# Fitting a nanobody to a DUF6894 domain

How does a binder grip a surface where greasy side chains, exposed backbone and charged groups lie side by side? Each needs a different partner to replace the water it gives up. That is the problem posed by our target, a DUF6894 domain-containing protein from the Rhizobium/Agrobacterium group. Every structure and binding verdict here comes from computation, with no experiment behind it.

The target sequence: MAHYYFDVFNDGALYGPVAMELEGREAVEREAHRILSDMARDDLLGRDAMSIVLEVRDQRGQSVFVGSVTFVSRWLDRRSDVVSHLS

The starting nanobody: QVQLQESGGGLVQAGGSLRLSCAAAGRTRGILAMGWFRQAPGKEREFVGTMNFLLREAYYADSVKGRFIISRDNAKNTVYLQMNSLKPEDTAVYYCAARPGSYDLSDVYDYWGQGTQVTVSS

In silico complex, binder last:
């Protein structure tokens, strides 16, 4: 068991720091994956772009894990100038 | 700029239950936790419980553990306080509070509601 500090940046908004006592790297990865998945699912609705960066630091303040989720989408417009060129 | 609005207070008999609601509006991005405090007449405001949104866990004062339950609506910036087995000493004005993420202010609740009265009669 060691203390880890989780920070999450969602499009520039800070959610953290949050301290967790975890039993090693696998537990850190599981919590990081859960947090990223939960926030991405909640944040995607009604958006064409989002960015989430998660950073974990140890008790000395050293960054020991980074993960991110980025979503970008757009509708593709079909230009009528393509149709007029065919005519 | 976050506005918090409590609702659900009232008069209830000892042993009864009430559910309080707190809705957050405005610039709600970056809210890390929302919680409940209470103040009885002539007493200092005391912590009741809080919900951390990253941990998805609630923490309670000893005086209410096992009787009060905090929950969150996943789709909304709304938290609830289910108060069961109410006692006359639970009589107070209950305040909702919100804590933003901050490296400098980790334990400070920056945003407060106007409060809702809970009165427990014997």
């Amino acid at each position: 068991m060691a203390h880890y500090y989780f920070d999450v940046f969602n499009d520039g908004a800070l959610y953290g720091p949050v301290a967790m006592e975890l039993e090693g790297r696998e537990a850190v990865e599981r919590e990081a994956h859960r947090i990223l998945s939960d926030m991405a699912r909640d944040d995607l609705l009604g958006r064409d772009a989002m960015s989430i960066v998660l950073e974990v630091r140890d008790q000395r303040g050293q960054s020991v894990f980074v993960g991110s989720v980025t979503f970008v989408s757009r509708w593709l417009d079909r230009r009528s100038d393509v149709v007029s060129h065919l005519s | 700029q976050v506005q918090l609005q409590e609702s659900g207070g009232g008069l209830v008999q000892a042993g009864g239950s009430l559910r309080l609601s707190c809705a957050a509006a405005g610039r709600t991005r970056g809210i890390l936790a929302m919680g409940w405090f209470r103040q009885a007449p002539g007493k200092e405001r005391e912590f009741v419980g809080t919900m951390n949104f990253l941990l998805r866990e609630a923490y309670y004062a000893d005086s209410v553990k096992g009787r009060f339950i905090i929950s969150r609506d996943n789709a909304k910036n709304t938290v609830y306080l289910q108060m069961n087995s109410l006692k006359p000493e639970d009589t107070a004005v209950y305040y909702c509070a919100a804590r933003p993420g901050s490296y400098d202010l980790s334990d400070v609740y920056d945003y407060w509601g106007q409060g809702t009265q809970v009165t427990v009669s014997s």

Numbering runs sequentially along each chain rather than by an antibody scheme, and residues are the nanobody's unless marked as the target's. At the start, CDR1 lies along target residues N10 to V18, CDR2 reaches the helix carrying target I35, and S102 in CDR3 shares a backbone hydrogen bond with target G16. Each round modifies the best design so far and is judged against it.

## Round 1: R29S

R29 in CDR1 hydrogen-bonds to target N10 and forms salt bridges with target D11 and D43. With serine, the design ranks far worse. No reliable pose emerges, plausibly because a short, neutral side chain cannot reach those partners.

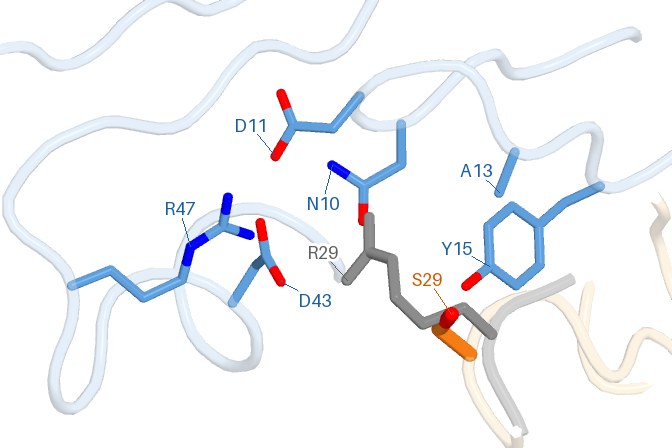
R29S overlaid on the earlier pose, with the old side chain gray, the new one orange and target residues, including N10, D11 and D43, blue. Throughout, dashed lines are the polar contacts of just the one model drawn; a bond that most other predictions lack is treated as absent in the text.

## Round 2: L54V

L54 in CDR2 rests against target V8, V18 and I35. Valine makes a better predicted binder, and we keep it. It trades target V8 for Y15, while R29 gains target A13 and L105 gains target P17. Some polar contacts disappear, including R29's salt bridge to target D11. Perhaps the shorter side chain lets the loops settle differently.

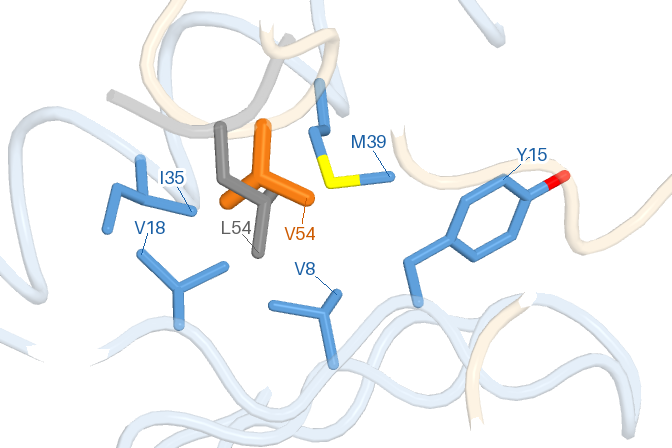
L54V among target V8, Y15, V18 and I35.

## Round 3: I31F/L32P

In CDR1, I31 grazes target Y15, while L32 covers target Y15, G16 and V18. Predicted affinity decreases sharply with this pair. The binder's placement becomes uncertain; proline may distort the loop, or phenylalanine may crowd it.

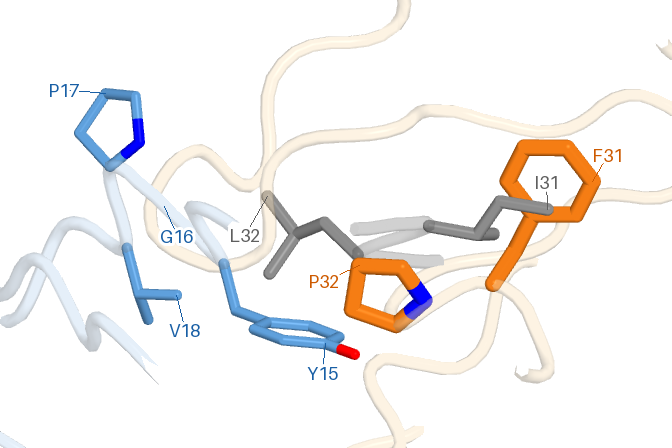
I31F/L32P overlaid on the earlier pose, beside target Y15 to V18.

## Round 4: L55W

L55 in CDR2 touches target V18 and M20 and makes a backbone hydrogen bond to target R34. Tryptophan gives a much poorer predicted binder, without a convincing pose. Its double ring is probably too bulky for this hydrophobic patch.

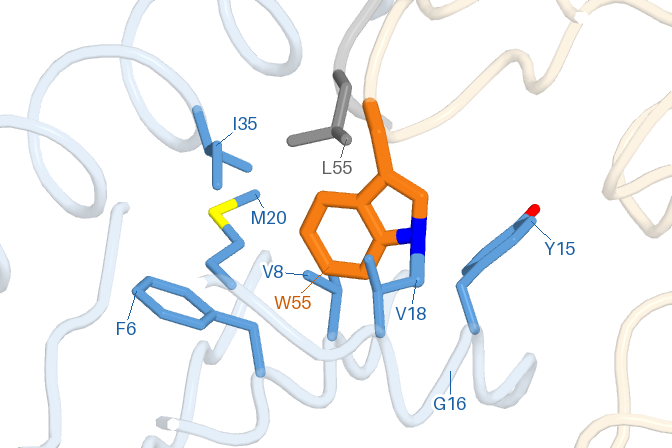
L55W near target V18, M20 and I35.

## Round 5: G101V

G101 in CDR3 only brushes target L14 and G16. The valine variant ranks far worse and cannot be placed reliably. Glycine may matter here for the room it leaves, or the backbone shape it permits beside S102.

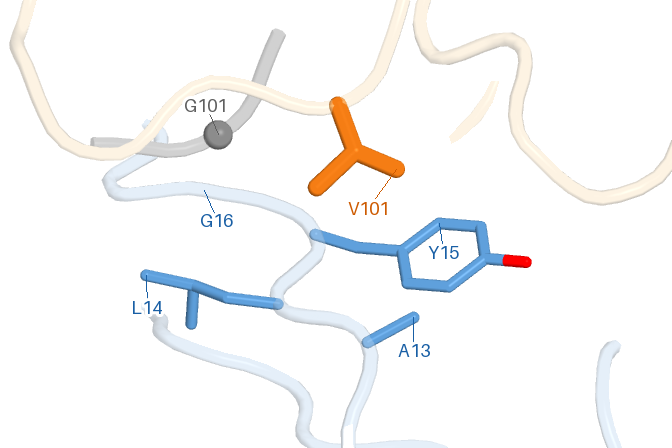
G101V beside target L14, Y15 and G16.

## Round 6: R29A/R56I

R29 hydrogen-bonds to the backbone of target N10, while R56 in CDR2 contacts target D38 and pairs with target D42. Without these arginines, the design is predicted to bind far more weakly. Its pose is unresolved. Losing positive charge near acidic residues is a likely cause, though we cannot separate the swaps.

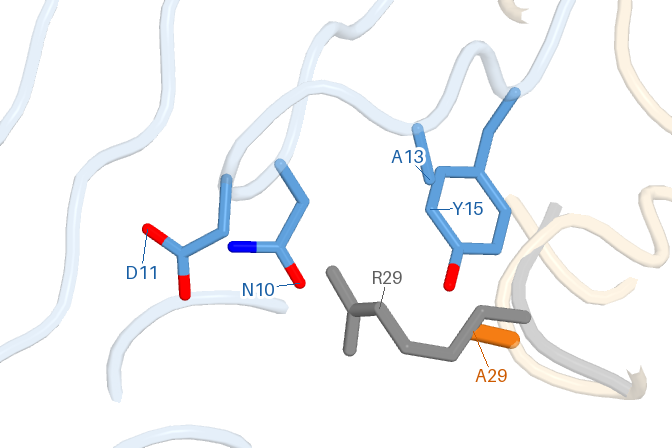
R29A overlaid on the earlier pose, near target N10, D11 and A13.

## Round 7: L32Q/G101A/L105G

L32 lies on target Y15, G16 and V18, G101 skims target L14 and G16, and L105 in CDR3 meets target P17. The combination ranks far worse, with no dependable pose. Removing both leucines may cost hydrophobic packing, and alanine may also disturb CDR3.

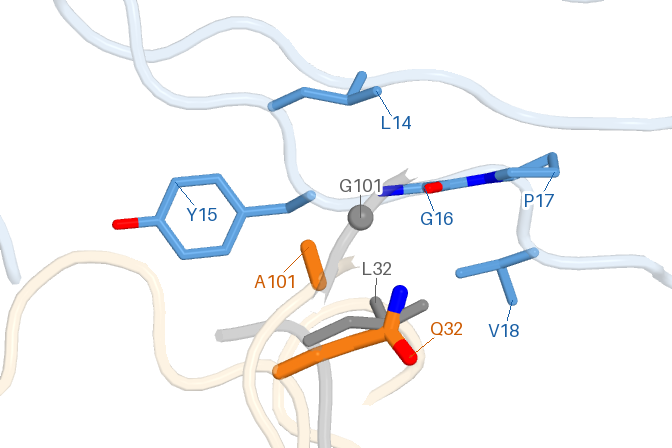
L32Q/G101A along target L14 to V18.

## Round 8: G30E/L32Q

G30 in CDR1 makes a backbone hydrogen bond to target Y15, which L32 also touches. Here predicted affinity decreases steeply, and no clear arrangement emerges. Glutamate could strain the loop, while glutamine may suit this largely nonpolar surface poorly.

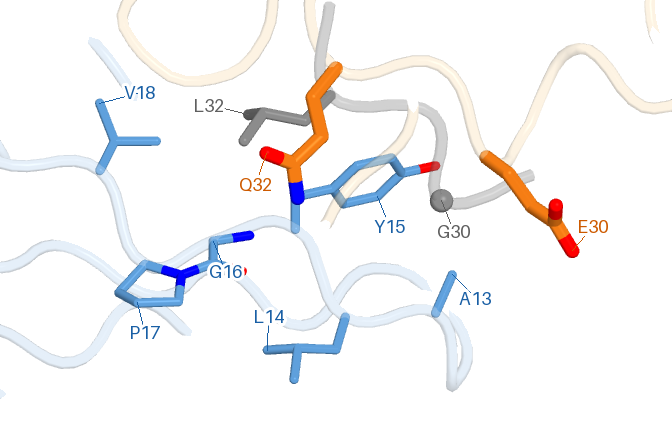
G30E/L32Q near target A13, Y15 and V18.

## Round 9: Y103R/D107S

In CDR3, Y103 leans on target L14, and D107 has no persistent partner. This pair is predicted to bind more tightly, and both swaps carry forward. R103 forms salt bridges with target D7 and E55, lies against target F9 and L14, and makes a backbone hydrogen bond to target R57, despite their like charges. S107 finds no steady contact, so the new charge pairs are the likelier explanation.

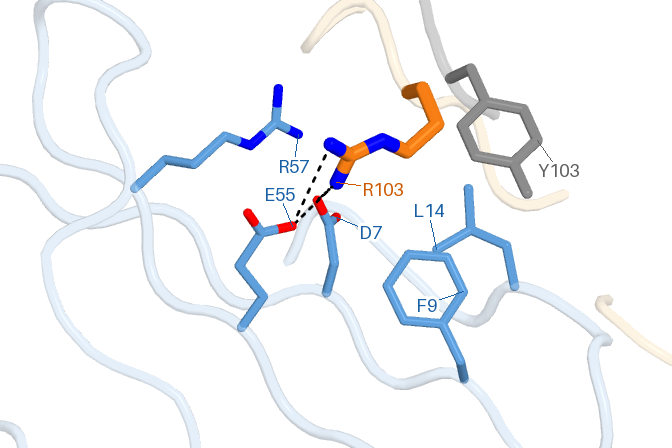
Y103R among target D7, F9, L14, E55 and R57.

## Round 10: G101T

We return to G101, still in light contact with target L14 and G16. Threonine makes a far poorer predicted binder, with no trustworthy pose. It branches like valine but is polar, suggesting that shape matters more than polarity here.

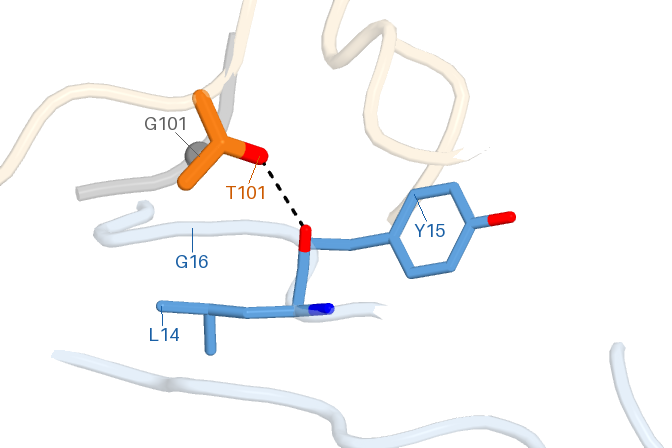
G101T beside target L14, Y15 and G16.

## Round 11: R103Y/L105F

R103 bridges target D7 and E55, while L105 nestles against target Y5, P17 and R57. The aromatic pair ranks far worse. Y103 retains only target L14, F105 retains only target P17, and R29 loses target A13. The missing salt bridges probably matter, though poorer packing at 105 may contribute.

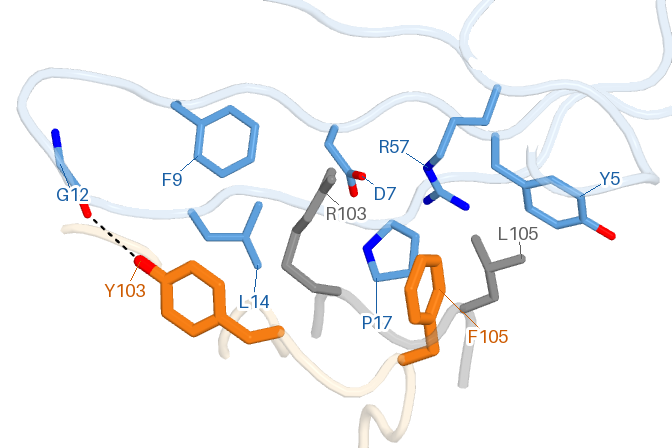
R103Y/L105F near target Y5, D7, L14 and P17.

## Round 12: G30L/L32M/L105N

G30 hydrogen-bonds to target Y15, L32 touches target Y15 and G16, and L105 meets target Y5, P17 and R57. This variant is predicted to bind much more weakly. Without a credible pose, contacts cannot tell us which swap is responsible.

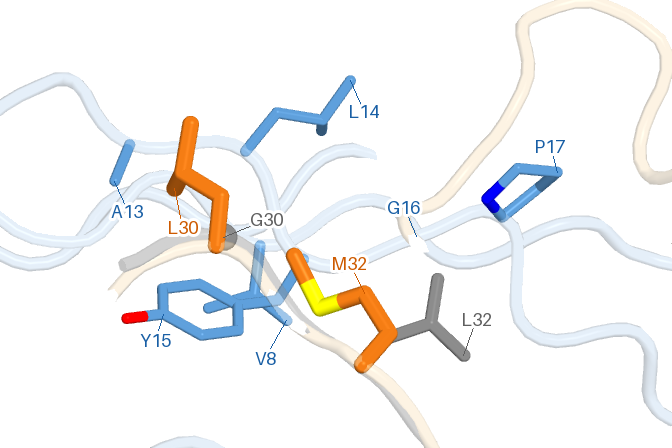
G30L/L32M overlaid on the earlier pose, near target A13 to P17.

## Round 13: R56K/S106N/V108T

R56 engages target D38 and D42; in CDR3, S106 grazes target P17 and V108 has no regular contact. Predicted affinity increases, making this the best design so far. K56 keeps the salt bridge to target D42 but releases target D38, and neither N106 nor T108 holds the target steadily. L55 gains packing with target I35, and R103 with target R57. A small repositioning may explain the gain, but no single swap can claim it.

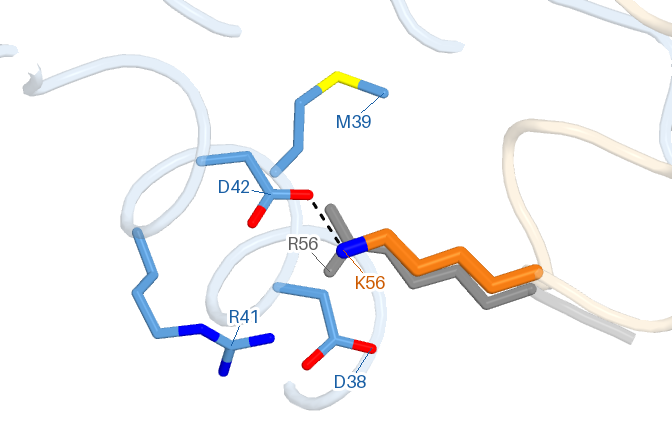
R56K facing target D38, R41 and D42.

## Round 14: G30Y

G30 still holds target Y15 through its backbone. With tyrosine, the design ranks far worse. Y30 rests on target A13, and the backbone hydrogen bond to target Y15 passes to R29. This suggests that a side chain displaces the loop, which would also fit rounds 8 and 12.

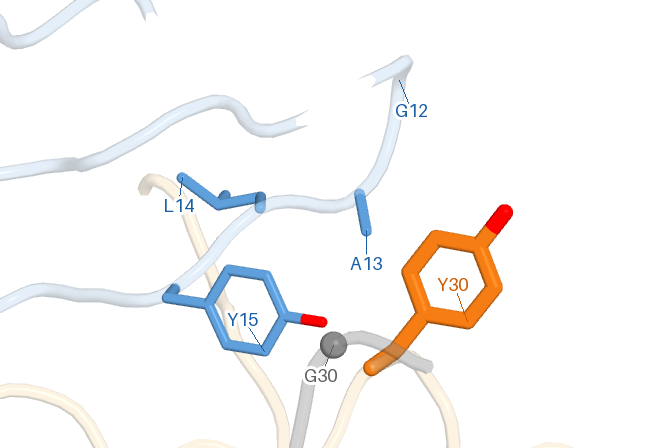
G30Y beside target G12 to Y15.

## Round 15: I31Y/R99I/L105E

I31 brushes target Y15, R99 in CDR3 brushes target P17, and L105 sits against target Y5, P17 and R57. The result is a much poorer predicted binder of uncertain placement. Burying glutamate could be costly, although the other swaps may reshape their loops.

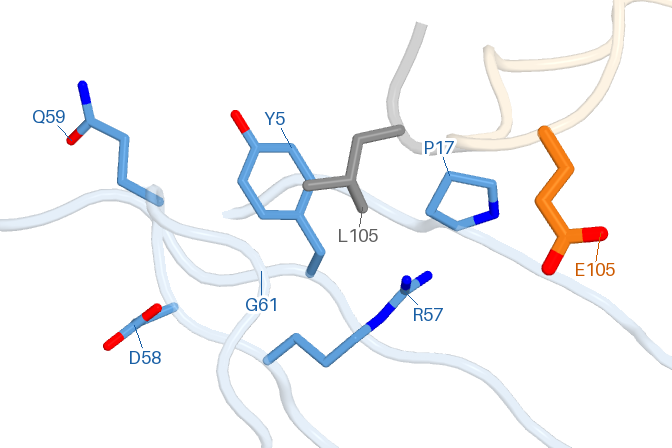
L105E overlaid on the earlier pose, near target Y5, P17 and R57.

## Round 16: L32F

By now L32 packs against only target G16. With phenylalanine, predicted affinity increases, and the swap stays. F32 spans target Y15, G16, P17 and V18, while V54 gives up target Y15. A broad, flat ring probably covers this stretch more fully than leucine can.

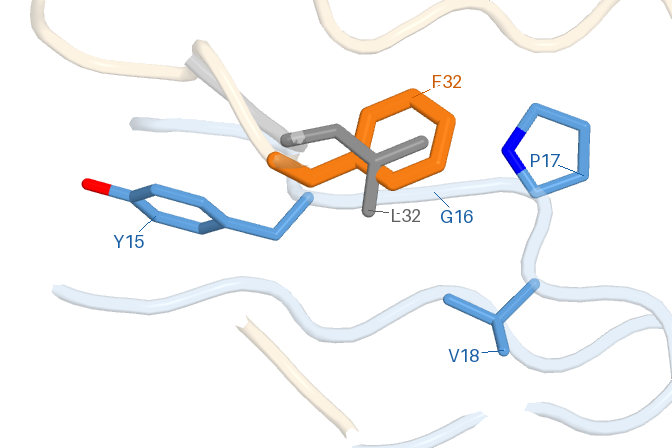
L32F against target Y15, G16, P17 and V18.

## What this target wants

The best design overall carries L32F/L54V/R56K/Y103R/S106N/D107S/V108T. It ranks far better than the start, and its interface is predicted with confidence.

Its sequence: QVQLQESGGGLVQAGGSLRLSCAAAGRTRGIFAMGWFRQAPGKEREFVGTMNFVLKEAYYADSVKGRFIISRDNAKNTVYLQMNSLKPEDTAVYYCAARPGSRDLNSTYDYWGQGTQVTVSS

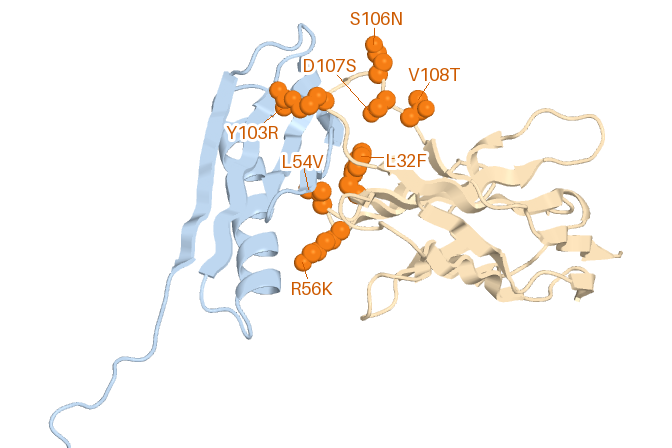
The whole final complex, target pale blue and nanobody pale orange, with side chains that differ from the start as orange spheres.

The predictions favor a fitted hydrophobic center: phenylalanine at 32 over target Y15 to V18, valine at 54 and leucine at 55 against target V18 and I35. Leucine at 105 appears to suit target Y5 and P17, though it is never swapped alone.

Around that center, they favor polar partners: R29 for the backbone of target N10 and D11, R103 for target D7 and E55, and a positive charge at 56 for target D42. The final model also pairs E57 with target R34.

Finally, they favor glycine at 30 and 101, where the backbones of G30 and S102 meet target Y15 and G16. The changes to avoid are bulk at those glycines, tryptophan at 55, a short side chain at 29 and, less certainly, polar replacements at 32 and 105.